# Fitting a nanobody to a bacterial DUF5615 protein

How can one binder satisfy charged, polar and greasy groups at once? This site on a bacterial DUF5615 domain-containing protein sets lysines and arginines among tyrosines, aspartates and a leucine, so both charge and shape need matching.

Target: MSIKFLLDENIPYALIDLLESRGFTVMHLKRIGKGGIRNGEVYEFAEKNKMWIITRDADFQNIKKFNTYNVAGIILIKLTLTKTDYLLKSLKRFLDKYNDKLSEKRLIIVEDYVVRVY

Starting nanobody: EVQLVESGGGLVQPGGSLRLSCAASGFTDSIYPTAWFRQAPGKEREGVSGILAGYGSTYYADSVKGRFTISSDNAKNTVYLQMNSLRPEDTAVYYCARDDYPIDLNDPDDDDVYWGKGTLVTVSS

Modelled complex:
């Protein structure tokens, strides 16, 4: 079964290629005409489609909202640098080392030097 | 050619201080992700601290928070680990690790980063 990702509108398109090369199904909010929707609407869309949300928006670390919606999971990117190469390398390393954490609903926070799994 | 030269290890009494240095060459980026790991005798290597040299963003393992300070001198391409209030359990070989991209402190055996040869710190009466 393929894991499905929903990328927040400010996530670079290059991450789509990385995730698809790993065999994942990927949607990007901007490409599906849902740029600028509210965070609750992002949660609802991901819940309906059983998707992992990938985002830079710190509102998605709210544990009460996370527990309310039955999304597949959340990956919050809290990297200091926003360069696309930096994000790509960080996500590649994450997928290489933490792939087993994607099998259950998790809140995952990718920081510069650690990955936090809740 | 990438080179990492570590220095500053030695013998120190409990409560003492040491400053470790990691001088690097061969990187072309102005951002220098650098981390310190350590390995005590009979134990697994563990992450200690990390810095995004150039931006100053830092991280510390819980066991060293408040005692160790990581810093950088970007003009010299060097990262420092100031170790204060040293304890016998800080005794270890300290390794500098460096890459053009973030270094995961939870992955002490990453083959894709550059490693120094280590410098020994001994904290003993």
């Amino acid at each position: 079964m393929s894991i499905k990702f929903l990328l927040d509108e400010n996530i670079p398109y290059a991450l789509i290629d990385l995730l698809e090369s790993r065999g994942f199904t990927v949607m990007h909010l901007k490409r599906i005409g849902k740029g600028g929707i509210r965070n609750g609407e992002v949660y609802e869309f991901a819940e309906k489609n059983k998707m992992w949300i990938i985002t830079r928006d710190a509102d998605f670390q709210n544990i009460k909202k996370f527990n309310t919606y039955n999304v597949a999971g959340i990956i919050l990117i809290k990297l200091t640098l926003t360069k696309t190469d930096y994000l790509l390398k960080s996500l590649k390393r994450f997928l290489d080392k933490y792939n087993d954490k994607l099998s259950e609903k998790r809140l995952i926070i990718v920081e510069d030097y650690v990955v936090r799994v809740y | 050619e990438v080179q990492l030269v570590e220095s500053g290890g030695g013998l120190v009494q409990p409560g003492g201080s040491l400053r470790l240095s990691c001088a690097a060459s061969g990187f072309t980026d102005s951002i220098y992700p650098t981390a310190w790991f350590r390995q005590a005798p009979g134990k697994e290597r563990e992450g200690v601290s990390g810095i995004l040299a150039g931006y100053g963003s830092t991280y510390y393992a819980d066991s060293v928070k408040g005692r160790f300070t990581i810093s950088s001198d970007n003009a010299k391409n060097t990262v420092y680990l100031q170790m204060n209030s040293l304890r016998p359990e800080d005794t270890a070989v300290y390794y500098c690790a460096r890459d053009d991209y973030p270094i995961d402190l939870n992955d002490p055996d990453d083959d894709d980063v550059y490693w120094g040869k280590g410098t020994l710190v001994t904290v003993s009466s």

Nothing here is measured in a lab: the structures are predicted, and each effect is judged from the modelled interface. Each step is compared with the working design, the best so far. Numbering is sequential along each chain, not by an antibody scheme, and residues are the binder's unless marked as the target's.

## Step 1

Problem: What does Ile103His do in the CDR3 loop?

Solution: It is expected to hurt. Isoleucine only grazes target Arg93, Asp112 and Tyr113, yet histidine leaves no reliable pose. Those faint contacts do not explain the loss, and isoleucine stays.

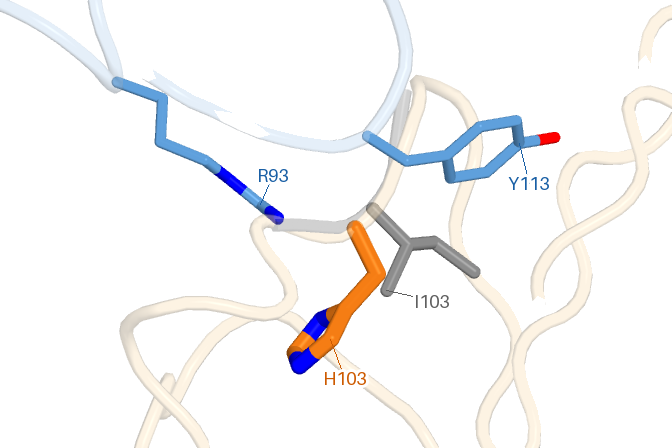
Ile103His near target Arg93 and Tyr113, with the old side chain gray, the new one orange and target residues blue. Dashes in these pictures mark polar contacts in a single prediction; a bond that most other predictions lack is treated as absent in the text.

## Step 2

Problem: Next door, how does Pro102Gly fare?

Solution: The change is predicted to weaken binding and is dropped. Proline rests against target Tyr86, and its backbone hydrogen-bonds to target Arg93. With glycine the placement becomes uncertain, perhaps because the loop is floppier and loses a packing surface.

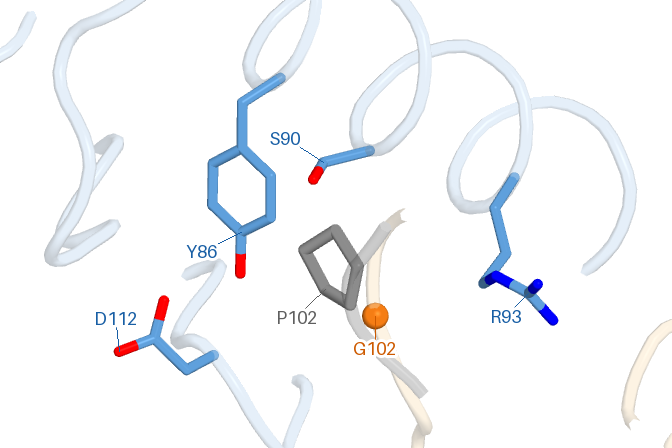
Pro102Gly with target Tyr86, Ser90, Arg93 and Asp112.

## Step 3

Problem: What follows from Pro33His in CDR1?

Solution: This is expected to help, and it enters the working design. Proline scarcely reaches target Tyr113. Histidine hydrogen-bonds to that tyrosine and lies against both it and target Asp112, plausibly because its ring combines a flat face with polar nitrogens.

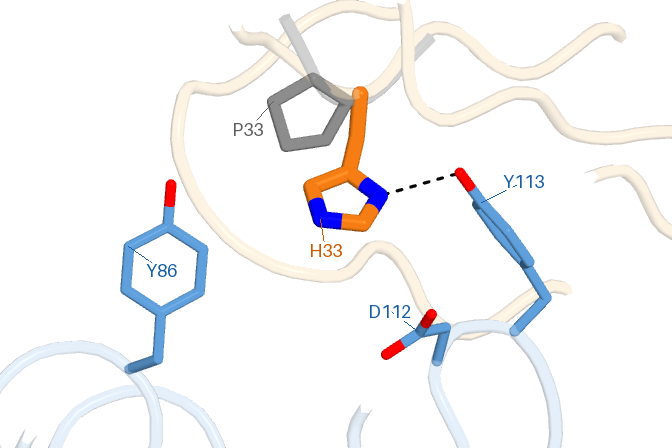
Pro33His with target Tyr86, Asp112 and Tyr113.

## Step 4

Problem: Does swapping isomers, Ile103Leu, matter in CDR3?

Solution: Binding is predicted to weaken, so isoleucine remains. Both residues form a backbone hydrogen bond with target Asp112, and leucine even adds packing against target Tyr113. The contacts leave this unexplained; isoleucine's branching may suit the loop's shape.

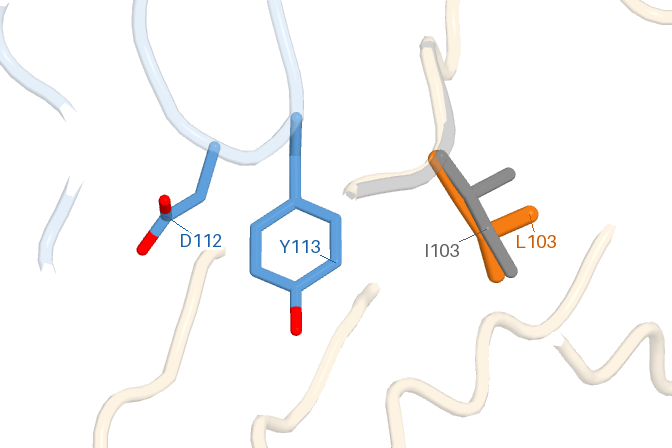
Ile103Leu with target Asp112 and Tyr113.

## Step 5

Problem: What does Gly50Leu+Tyr101Pro+Ile103Thr+Asp112Gly do across CDR2 and CDR3?

Solution: The set is expected to hurt greatly and is discarded. Beforehand, Tyr101 lies along target Asp85, Tyr86 and Lys89, and binder Asp112 forms salt bridges with target Lys89 and Arg93. Afterwards no dependable pose emerges. Removing that ring and charge could be costly, but no single change can be blamed.

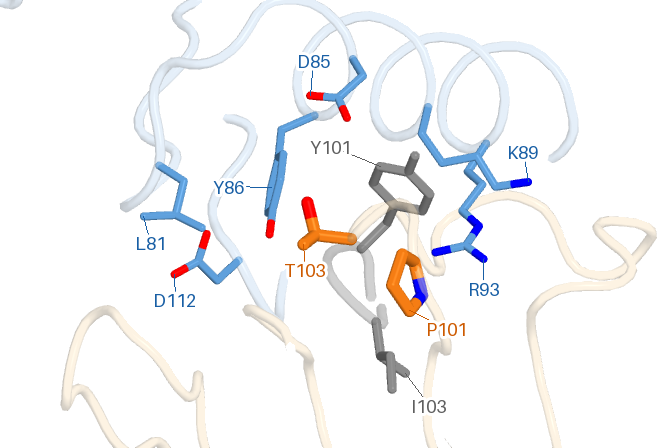
Tyr101Pro and Ile103Thr, laid onto the earlier design's pose, with target Leu81, Asp85, Tyr86, Lys89, Arg93 and Asp112.

## Step 6

Problem: How does an aromatic ring fare in CDR2, with Leu52Tyr?

Solution: It is predicted to weaken binding, and leucine stays. Tyrosine retains the packing against target Thr80 and Leu81 and the backbone bond to target Tyr113, while also reaching target Tyr86. No lost contact explains the result, though the ring may fit less comfortably.

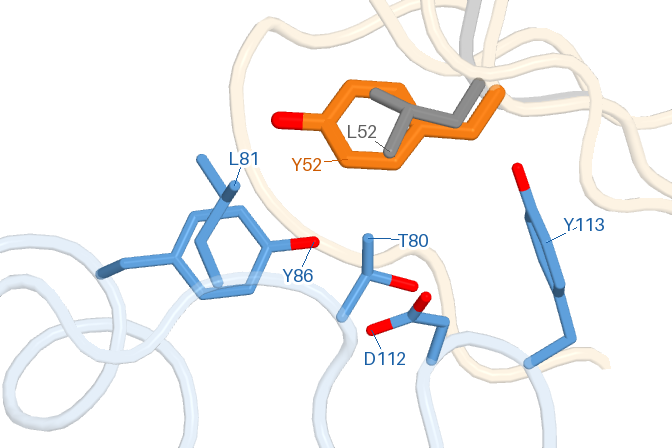
Leu52Tyr with target Thr80, Leu81, Tyr86, Asp112 and Tyr113.

## Step 7

Problem: What is one extra methyl group worth, with Ser57Thr in CDR2?

Solution: It is expected to help and is carried forward. Serine merely brushes target Thr80 and Asp112. Threonine hydrogen-bonds to target Thr80, and nearby Tyr55 now settles against that residue too. The methyl may hold the hydroxyl in a useful orientation.

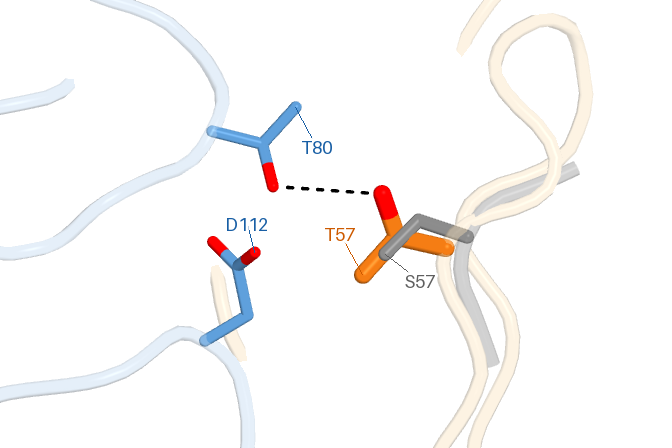
Ser57Thr with target Thr80 and Asp112.

## Step 8

Problem: What happens when Tyr59Arg brings a charge into CDR2?

Solution: Binding is predicted to weaken sharply, so tyrosine stays. Its ring covers target Tyr113 and Val114. Arginine keeps only the first contact and sits near target Arg116, where like charges probably repel. Binder Asp112 also loses its salt bridge to target Arg93.

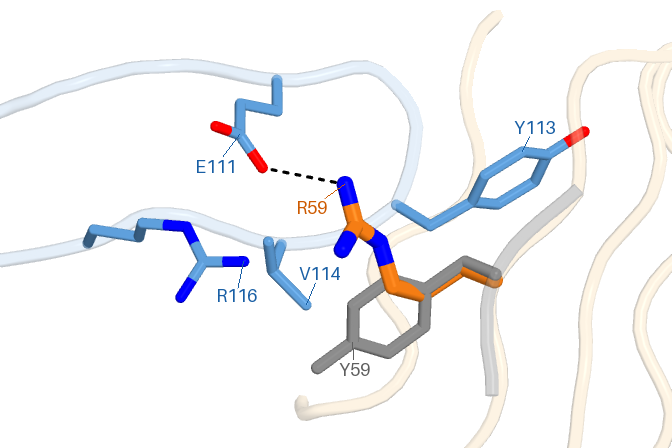
Tyr59Arg with target Glu111, Tyr113, Val114 and Arg116.

## Step 9

Problem: How does Ile31Thr+Pro102Thr+Asp112Glu+Val113Leu play out in CDR1 and CDR3?

Solution: Together they are expected to help, and all are kept. Thr102 preserves the backbone bond to target Arg93 and leans on that residue, giving up proline's packing against target Leu79, Tyr86 and Asp112. Glu112 retains the salt bridges to target Lys89 and Arg93 but loses a backbone bond to the latter. Thr31 and Leu113, like their predecessors, make only glancing contact.

Elsewhere, Ile103 gains packing against target Tyr113, while His33 loses its hold on target Tyr86 and Asp112. The credit cannot be divided among the changes.

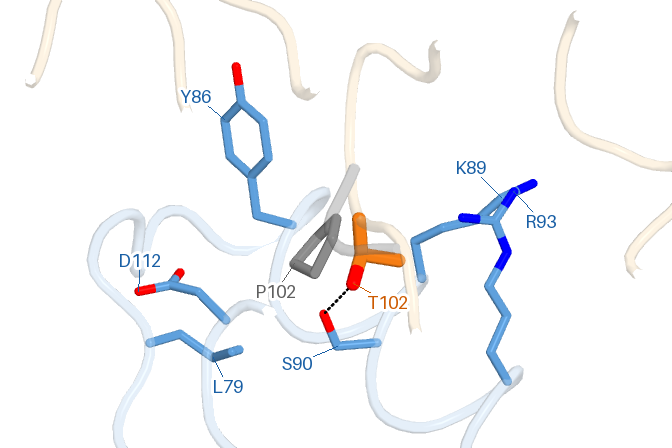
Pro102Thr with target Leu79, Tyr86, Lys89, Ser90, Arg93 and Asp112.

## Step 10

Problem: What comes of Asp107Gly in CDR3?

Solution: The change is expected to hurt and is set aside. Aspartate rests against target Lys97 and pairs with its charge, whereas glycine makes no lasting contact. His33 regains packing against target Asp112, apparently too little to compensate.

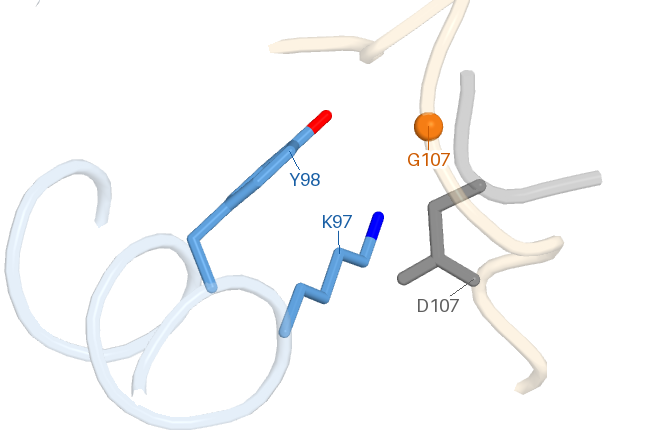
Asp107Gly with target Lys97 and Tyr98.

## Step 11

Problem: How does a small hydrophobic residue do in CDR2, with Tyr59Val?

Solution: It is predicted to weaken binding greatly, and tyrosine remains. Like arginine, valine touches target Tyr113 but misses target Val114. Since valine is neutral, repulsion cannot explain both results; the ring's broad coverage probably matters.

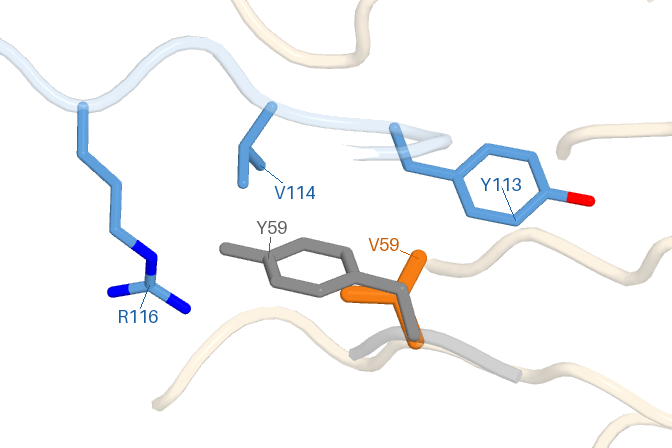
Tyr59Val with target Tyr113, Val114 and Arg116.

## Step 12

Problem: Does Ile51Leu make a difference in CDR2?

Solution: Predicted binding is essentially unchanged, and isoleucine stays. Either residue hydrogen-bonds to target Tyr113 through its backbone, which likely explains why a similar side chain serves.

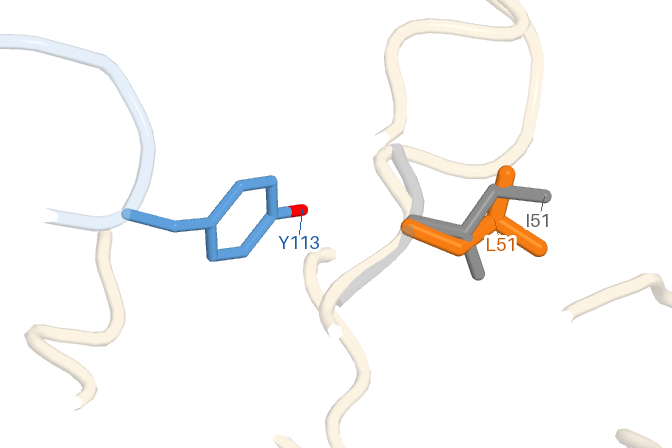
Ile51Leu with target Tyr113.

## Step 13

Problem: What is the effect of Asn106Gly in CDR3?

Solution: It is expected to make little difference and is not adopted. Asparagine skims target Lys97, Tyr98, Tyr113, Val114 and Val115. Glycine loses touch with the valines, but such light contacts seem to contribute little.

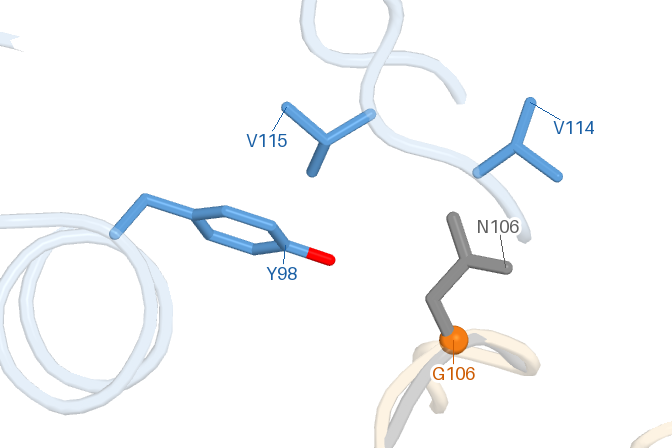
Asn106Gly with target Tyr98, Val114 and Val115.

## Step 14

Problem: What does Ile51Glu+Leu52Trp+Tyr55Arg+Tyr101Met do across CDR2 and CDR3?

Solution: The combination is expected to hurt badly and is dropped. In the working design, Leu52 and Tyr55 cover target Thr80 and Leu81, while Tyr101 lies on the target's helix around Tyr86. The variant has no convincing pose. Added bulk, new charges or the lost tyrosines could each contribute.

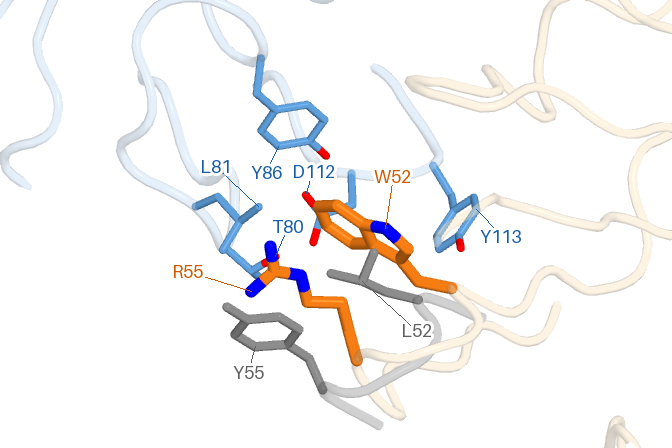
Leu52Trp and Tyr55Arg with target Thr80, Leu81, Tyr86, Asp112 and Tyr113.

## Step 15

Problem: How does Tyr55Asn fare in CDR2?

Solution: Binding is predicted to weaken greatly, so tyrosine stays. Its ring presses against target Thr80 and Leu81, which asparagine hardly reaches. A short polar amide seems a poor cover for this partly greasy patch.

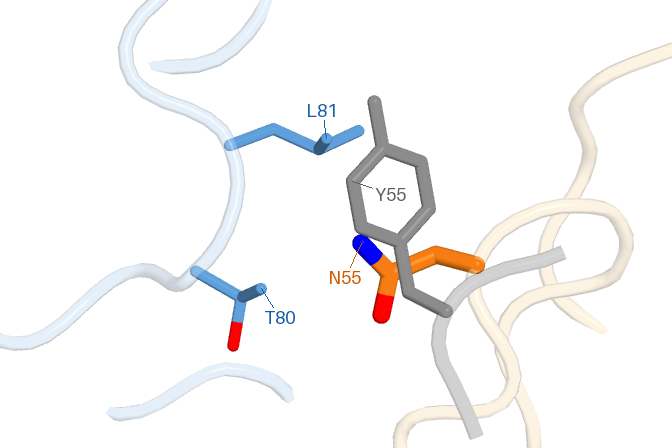
Tyr55Asn with target Thr80 and Leu81.

## Step 16

Problem: What does His33Leu do in CDR1?

Solution: It is expected to hurt greatly, and histidine remains. Histidine both touches and hydrogen-bonds to target Tyr113; with leucine, no trustworthy pose appears. Neither leucine nor the original proline can make that side-chain bond, suggesting that hydrophobic bulk alone is insufficient.

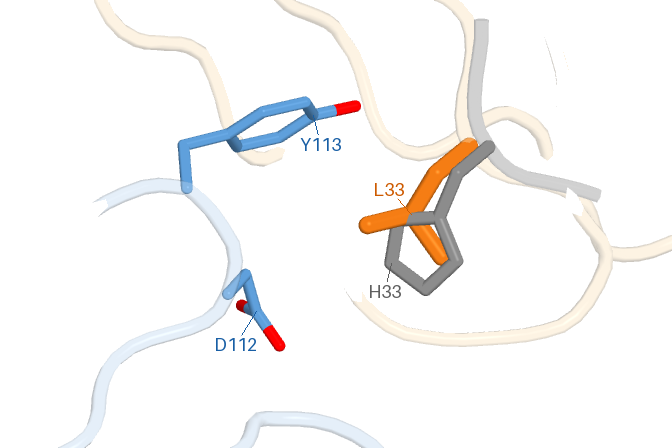
His33Leu with target Asp112 and Tyr113.

## What this target wants

The best design comes from step 9 and carries Ile31Thr+Pro33His+Ser57Thr+Pro102Thr+Asp112Glu+Val113Leu. It is predicted to bind far better than the start, with moderate confidence in the modelled interface.

Final nanobody: EVQLVESGGGLVQPGGSLRLSCAASGFTDSTYHTAWFRQAPGKEREGVSGILAGYGTTYYADSVKGRFTISSDNAKNTVYLQMNSLRPEDTAVYYCARDDYTIDLNDPDDDELYWGKGTLVTVSS

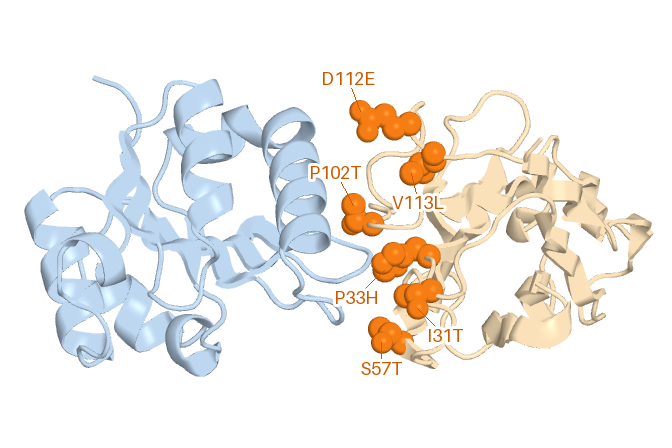
The whole final complex, with the target pale blue, the binder pale orange and side chains that differ from the start as orange spheres.

The predictions favor surrounding target Tyr113, with a hydrogen-bonding histidine at binder position 33, isoleucine at 103, backbone bonds from 51, 52 and 105, and a tyrosine at 59 that also covers target Val114. Target Thr80 and Leu81 suit Leu52 and Tyr55, with Thr57 bonding to the target threonine.

Along the target's helical face, the favored design places Tyr101 against target Tyr86 and bonds Asp104 to target Tyr98. Acids answer the positive charges: Asp99, Asp110 and Glu112 meet target Arg93, Glu112 also meets target Lys89, and Asp107 meets target Lys97.

The predictions argue against shrinking Tyr55 or Tyr59, placing a positive charge near target Arg116, enlarging Leu52, putting leucine at 33, replacing Ile103, or using glycine at 102 or 107.